# Nanobody mutants against a Hyphomicrobiales carrier domain-containing protein

Target, a carrier domain-containing protein from Hyphomicrobiales (possibly one domain of it): MSQAVAASVADRTMGLAYAIAARHAIKPKFDQADALVDVGLSSLDLVNLMVAVEAEFDIMIPPASLTPKNFYSIETIARMVESVRGPNA

Starting nanobody, numbered sequentially along the chain: QLQLVESGGGLVQAGGSMRLSCAASGSVINALMGWHRQAPGKQRELVAAIIGELIAYDDSVKGRFTISRDNTKNTVYLQMNSLKVEDTAVYYCARFDRRYNRFRYWGQGTQVTVSS

Every structure and binding effect described here is a computational prediction, not a measurement.

## 1. R98M

Does R98M in CDR3 give this binder better affinity than its parent sequence, the best design so far?

Prediction: No, far poorer affinity. Binder R98 forms a salt bridge with target E54, rests against M60 and hydrogen-bonds to the I61 backbone. Methionine lies against target V51 and E54 but cannot supply those polar interactions, which probably explains the loss. The starting nanobody remains the parent sequence.

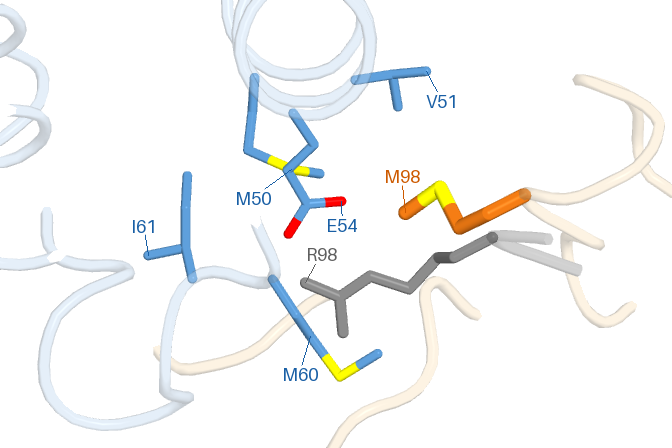
R98M beside target M50, V51, E54, M60 and I61, with the old side chain gray, the new one orange and target residues blue. These views use one predicted model apiece and draw its polar contacts as dashes; a bond that most other predictions lack is treated as absent in the text.

## 2. A49Y

Would A49Y in CDR2 strengthen how the binder grips the target?

Prediction: No, it weakens the grip. Alanine only grazes target L44, whereas tyrosine contacts L44 and V47 and hydrogen-bonds to the L44 backbone. However, binder A56 loses target L44 and V47, and binder R98 loses target M60. The bulky ring may gain its contacts by disturbing the surrounding fit. Alanine stays.

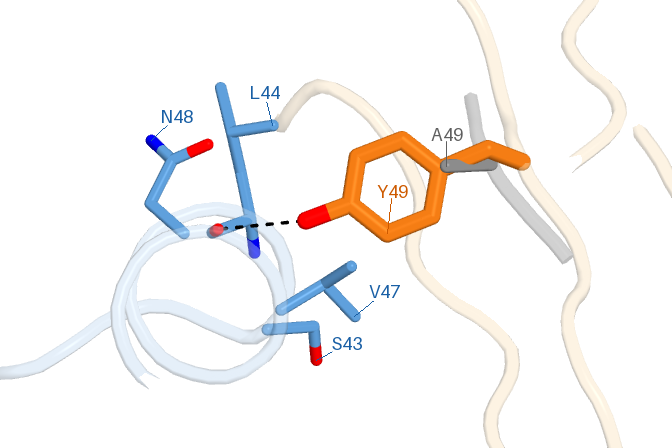
A49Y with target S43, L44, V47 and N48.

## 3. I51L

Could you help me understand how I51L in CDR2 affects recognition of the target?

Prediction: Recognition suffers greatly. Both side chains sit against hydrophobic target residues M50 and L66, so the contacts do not explain the drop. Isoleucine branches closer to the backbone, and that shape may fit better here. It is retained.

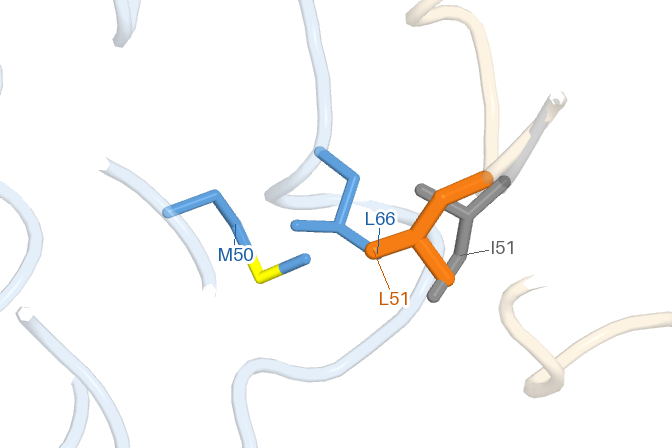
I51L with target M50 and L66.

## 4. E53K

Does E53K in CDR2 compromise binding relative to the parent sequence?

Prediction: No, it roughly matches it. Either residue contacts target T67 and makes a backbone-to-backbone hydrogen bond with target L66. Neither interaction requires a particular charge, which may be why the reversal is tolerated. The edit is not carried forward.

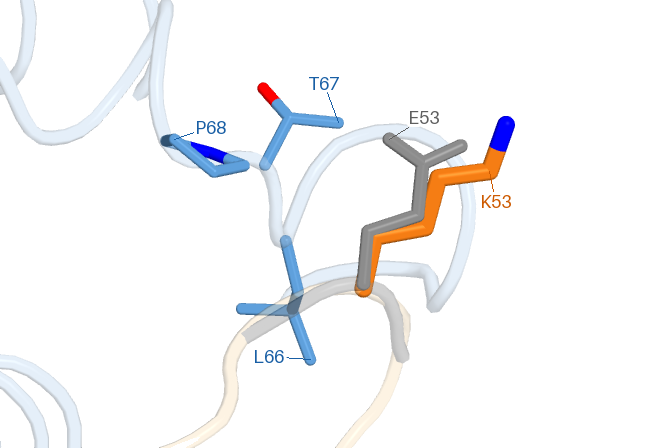
E53K with target L66, T67 and P68.

## 5. F103W

Would ordering the CDR3 mutant F103W give me a better binder than I have now?

Prediction: Yes, a better binder. Neither ring makes lasting contact with the target, so the interface offers no direct explanation. The larger tryptophan might help support the shape of CDR3. F103W joins the parent sequence.

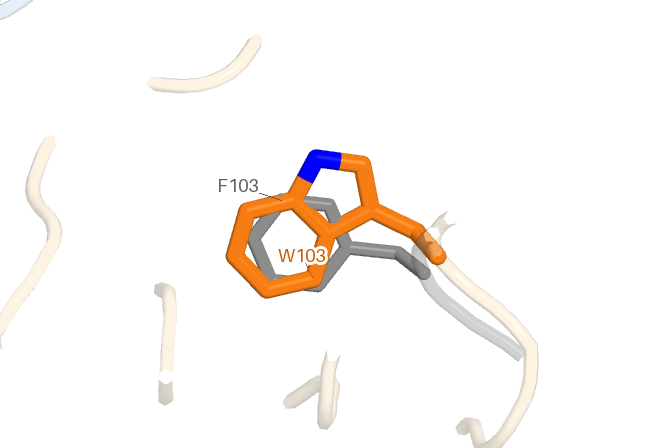
F103W, with no target residue close enough to be drawn.

## 6. N101A

What happens to binding in the CDR3 mutant N101A?

Prediction: It likely stays put. Asparagine brushes V51 and A55 on a target helix, while alanine brushes only V51. The amide seems to contribute little from this marginal position. The parent sequence keeps N101.

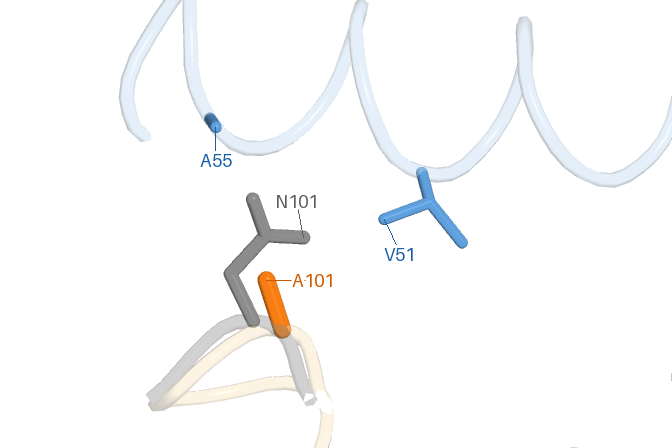
N101A with target V51 and A55.

## 7. G52V

Does G52V in CDR2 give better affinity for the target than the parent sequence has?

Prediction: Yes, better affinity. Glycine scarcely reaches target P63 and L66, while valine settles against both. Covering this nonpolar patch appears to outweigh the loss of the backbone hydrogen bond between binder E53 and target L66. G52V is carried forward alongside F103W.

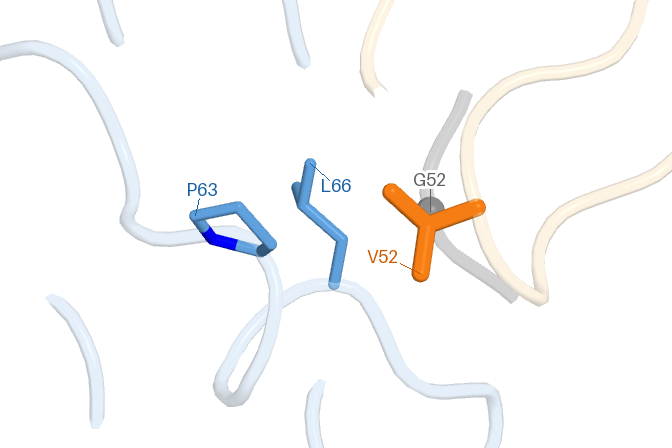
G52V with target P63 and L66.

## 8. L54P

Would L54P in CDR2 tighten the binder's grip?

Prediction: No, it weakens the grip severely. Leucine nestles among target L66, T67, P68 and F71. The mutant cannot be placed reliably on the target, so its contacts are unknown. Proline may both uncover this largely hydrophobic patch and distort CDR2 through its constrained backbone. Leucine stays.

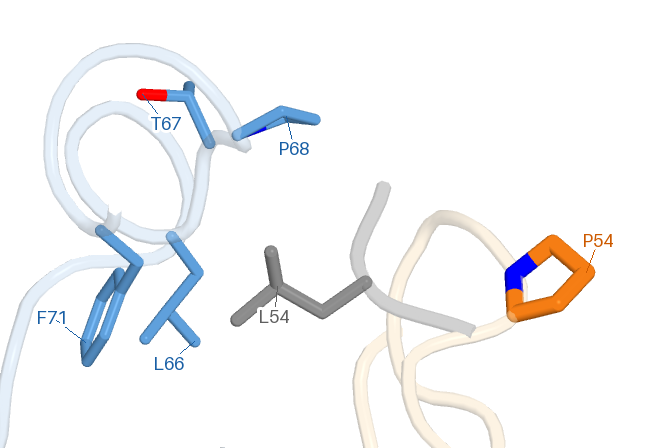
L54P laid onto the parent sequence's pose, with target L66, T67, P68 and F71.

## 9. R99S

What effect does R99S in CDR3 have on how well the binder recognises the target?

Prediction: Recognition looks essentially the same. Arginine and serine each make only glancing contact with target M60. Unlike its neighbour R98, binder R99 has no salt bridge to the target, so its charge seems dispensable. The edit is set aside.

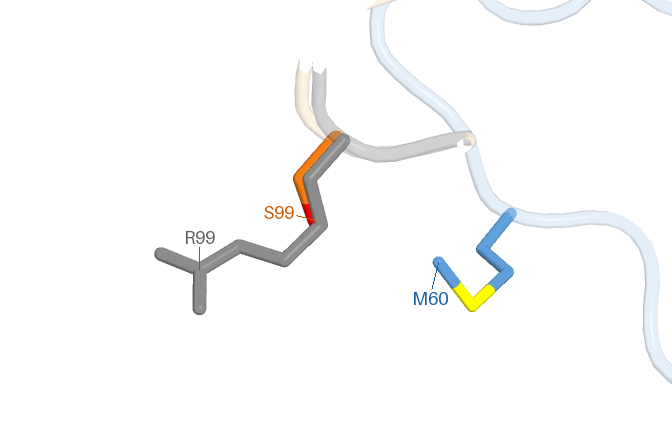
R99S with target M60.

## 10. A56F

Does A56F in CDR2 compromise binding relative to the parent sequence?

Prediction: Yes, it compromises it. Alanine fits against target S43, L44 and V47, and phenylalanine trades the L44 contact for target L46. Binder L32 also loses target V47, and binder Y57 loses its backbone hydrogen bond to target S43. The ring probably crowds this helical surface, and it is not kept.

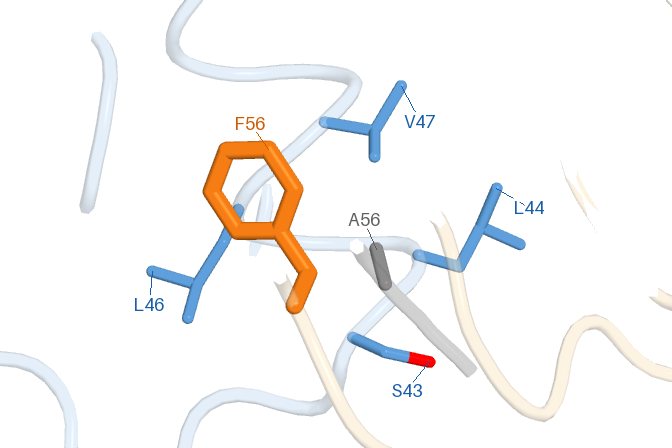
A56F with target S43, L44, L46 and V47.

## 11. F96V

Would ordering F96V, an edit in CDR3, get me a better binder?

Prediction: No, a much worse binder. Phenylalanine leans on target V51, whereas valine has no stable contact with the target. Although still hydrophobic, valine is presumably too short to reach the helix. F96 stays.

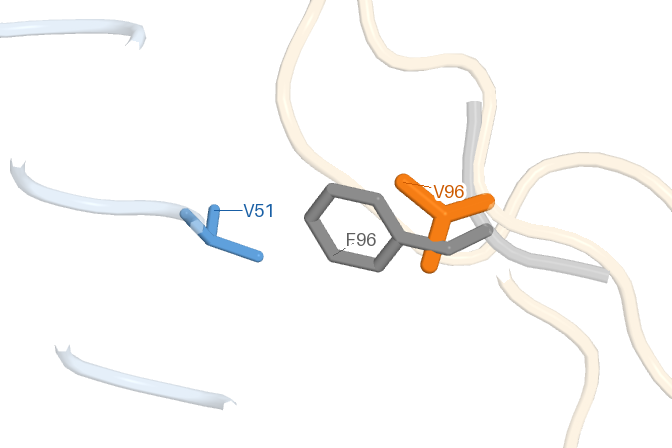
F96V with target V51.

## 12. D58W

What happens to binding in the CDR2 mutant D58W?

Prediction: It likely goes down. Aspartate and tryptophan both lie against target L44, leaving the decline unexplained by contacts. A larger, more hydrophobic side chain does not automatically help, even beside a leucine. The parent sequence keeps D58.

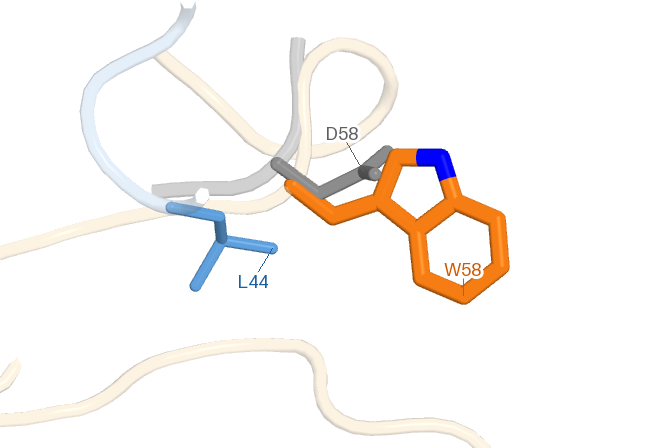
D58W with target L44.

## 13. I55F

Does I55F in CDR2 give this binder better affinity than the parent sequence?

Prediction: No, about equal affinity. Isoleucine and phenylalanine both just skim target S43, so the aromatic ring apparently finds no useful extra surface to cover. The edit is not adopted.

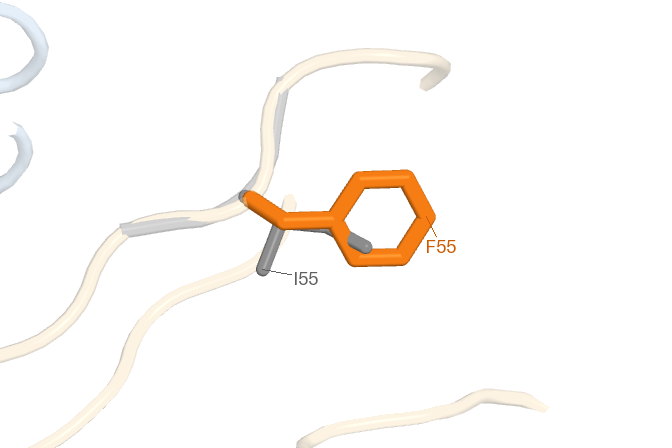
I55F, with no target residue near enough to be shown.

## 14. Y57E

Would Y57E in CDR2 strengthen the binder's hold on the target?

Prediction: No, binding stays roughly where it is. This position hydrogen-bonds to target S43 through its own backbone, and glutamate preserves that bond. This probably explains why such different side chains perform alike. Tyrosine remains.

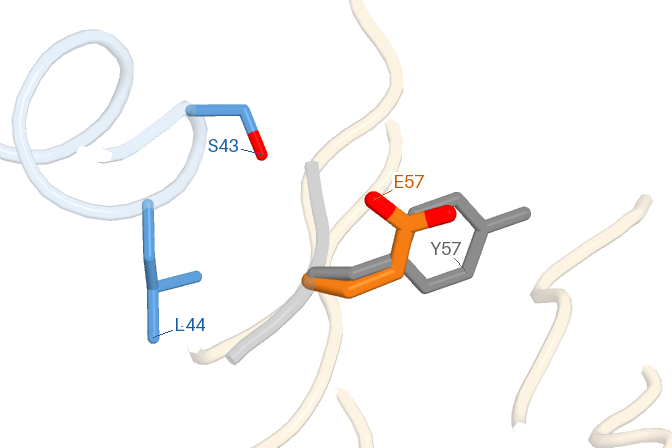
Y57E with target S43 and L44.

## 15. N101S

Could you explain what N101S in CDR3 does to recognition of the target?

Prediction: Recognition looks essentially unchanged. Serine, like asparagine, lightly brushes target V51 and A55. Together with the alanine mutant, this suggests that the position has little preference among these small residues. N101 stays.

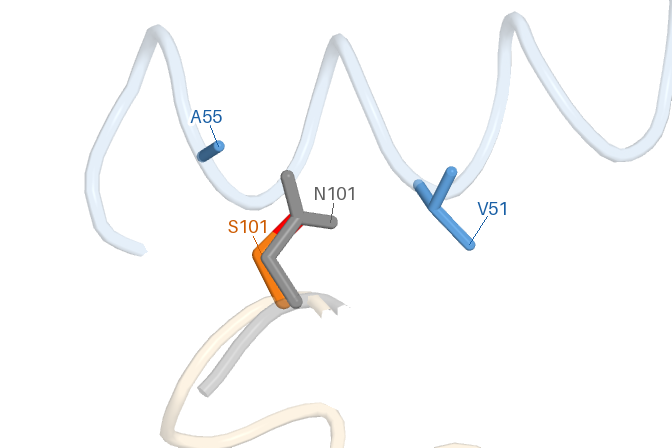
N101S with target V51 and A55.

## 16. R98V

Does R98V in CDR3 compromise binding compared with the parent sequence?

Prediction: Yes, it compromises it badly. Valine only grazes target E54 and M60, giving up arginine's salt bridge to E54, its packing with M60 and its hydrogen bond to the I61 backbone. Since the longer methionine also fares poorly, this site seems to need charge and hydrogen-bond donors as well as reach. Arginine is retained.

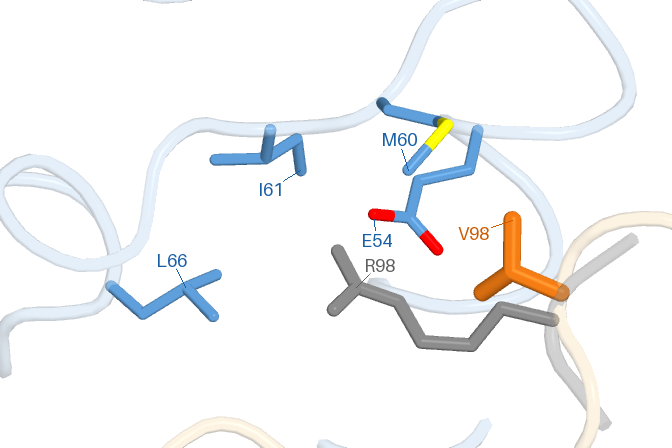
R98V with target E54, M60, I61 and L66.

## 17. A56G

Would ordering the CDR2 mutant A56G give me a better binder than I have now?

Prediction: Yes, a better binder. Alanine's contacts with target S43, L44 and V47 become faint with glycine, and binder D58 loses target L44. In exchange, binder L54 reaches target M50, and binder Y57 gains a backbone-to-backbone hydrogen bond with target L44. Removing the methyl group may let CDR2 seat itself better, consistent with the penalty for phenylalanine here. A56G joins the parent sequence.

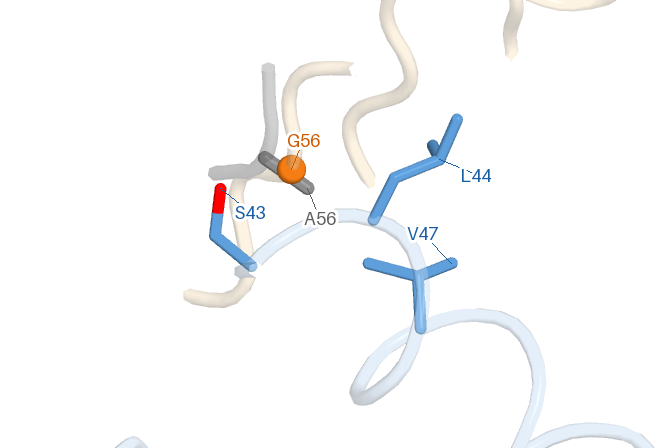
A56G with target S43, L44 and V47.

## 18. E53K

What happens to binding with E53K now that the parent sequence carries G52V, A56G and F103W?

Prediction: It likely stays put. Glutamate and lysine both rest against target T67, and the earlier backbone bond to target L66 is absent from both. Once again, the sign of the charge seems unimportant. E53 stays.

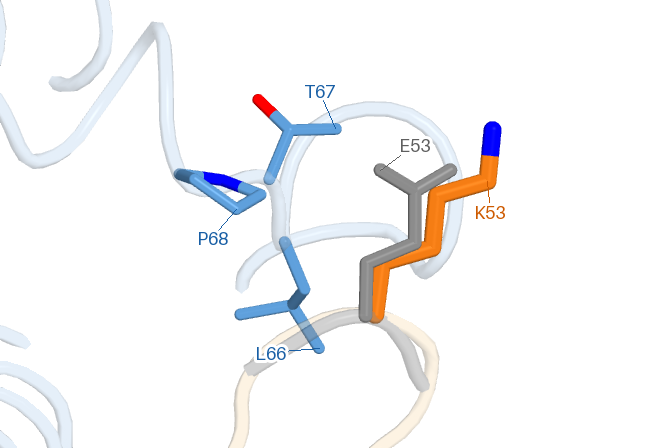
E53K with target L66, T67 and P68.

## 19. N30D

Does N30D in CDR1 give better affinity for the target than the parent sequence has?

Prediction: No, about equal affinity. Asparagine and aspartate are similar in shape, and each sits against target P63. The contact appears to tolerate the added negative charge. The edit is not carried forward.

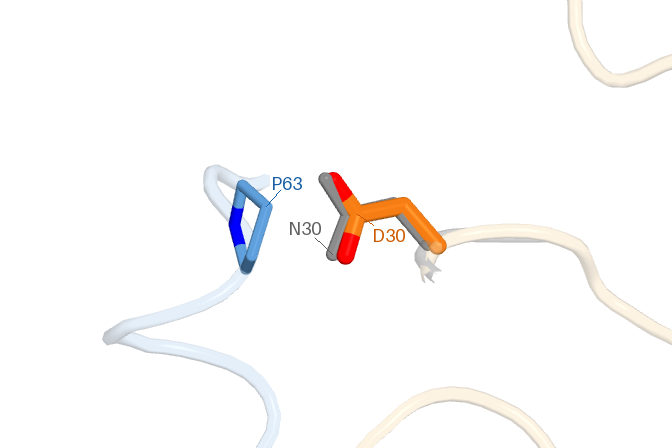
N30D with target P63.

## What does this target want from a binder?

The highest-ranked design combines G52V, A56G and F103W. It is predicted to bind far better than the starting nanobody, and its interface is modelled with confidence.

Its sequence is: QLQLVESGGGLVQAGGSMRLSCAASGSVINALMGWHRQAPGKQRELVAAIIVELIGYDDSVKGRFTISRDNTKNTVYLQMNSLKVEDTAVYYCARFDRRYNRWRYWGQGTQVTVSS

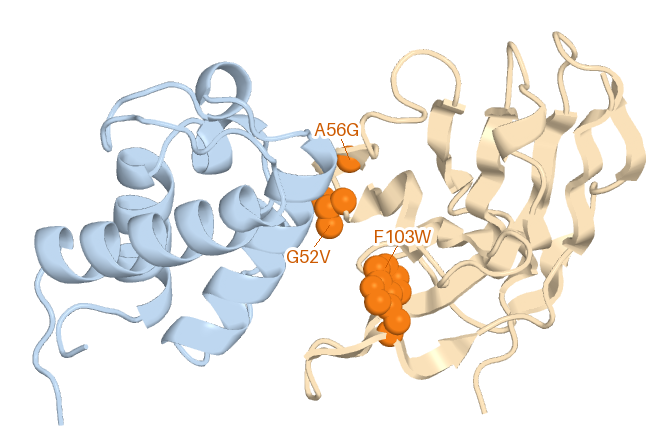
The whole final complex, with the target pale blue, the binder pale orange and the side chains that differ from the start as orange spheres.

The predictions favor a closely fitted hydrophobic CDR2. Binder I51, V52 and L54 together cover target M50, P63, L66, T67, P68 and F71, and shape seems to matter enough that even leucine is a poor substitute at binder position 51. Glycine is preferred at binder position 56, where it may help the neighbouring backbone hydrogen-bond to target S43 and L44.

In CDR3, they favor a large aromatic side chain at position 96 to reach target V51, and arginine at 98 to engage target E54 and the I61 backbone. Tryptophan is preferred at binder position 103, apparently for an indirect reason. Binder L32 and framework L46 add hydrophobic contacts with target V47 and L44, respectively, though no mutant tests them. Binder positions 30, 53, 55, 57, 99 and 101 accept the edits tried with little predicted effect.

In the binder, the predictions argue against bulky aromatics at 49, 56 and 58, proline at 54, a short side chain at 96 and nonpolar replacements for R98.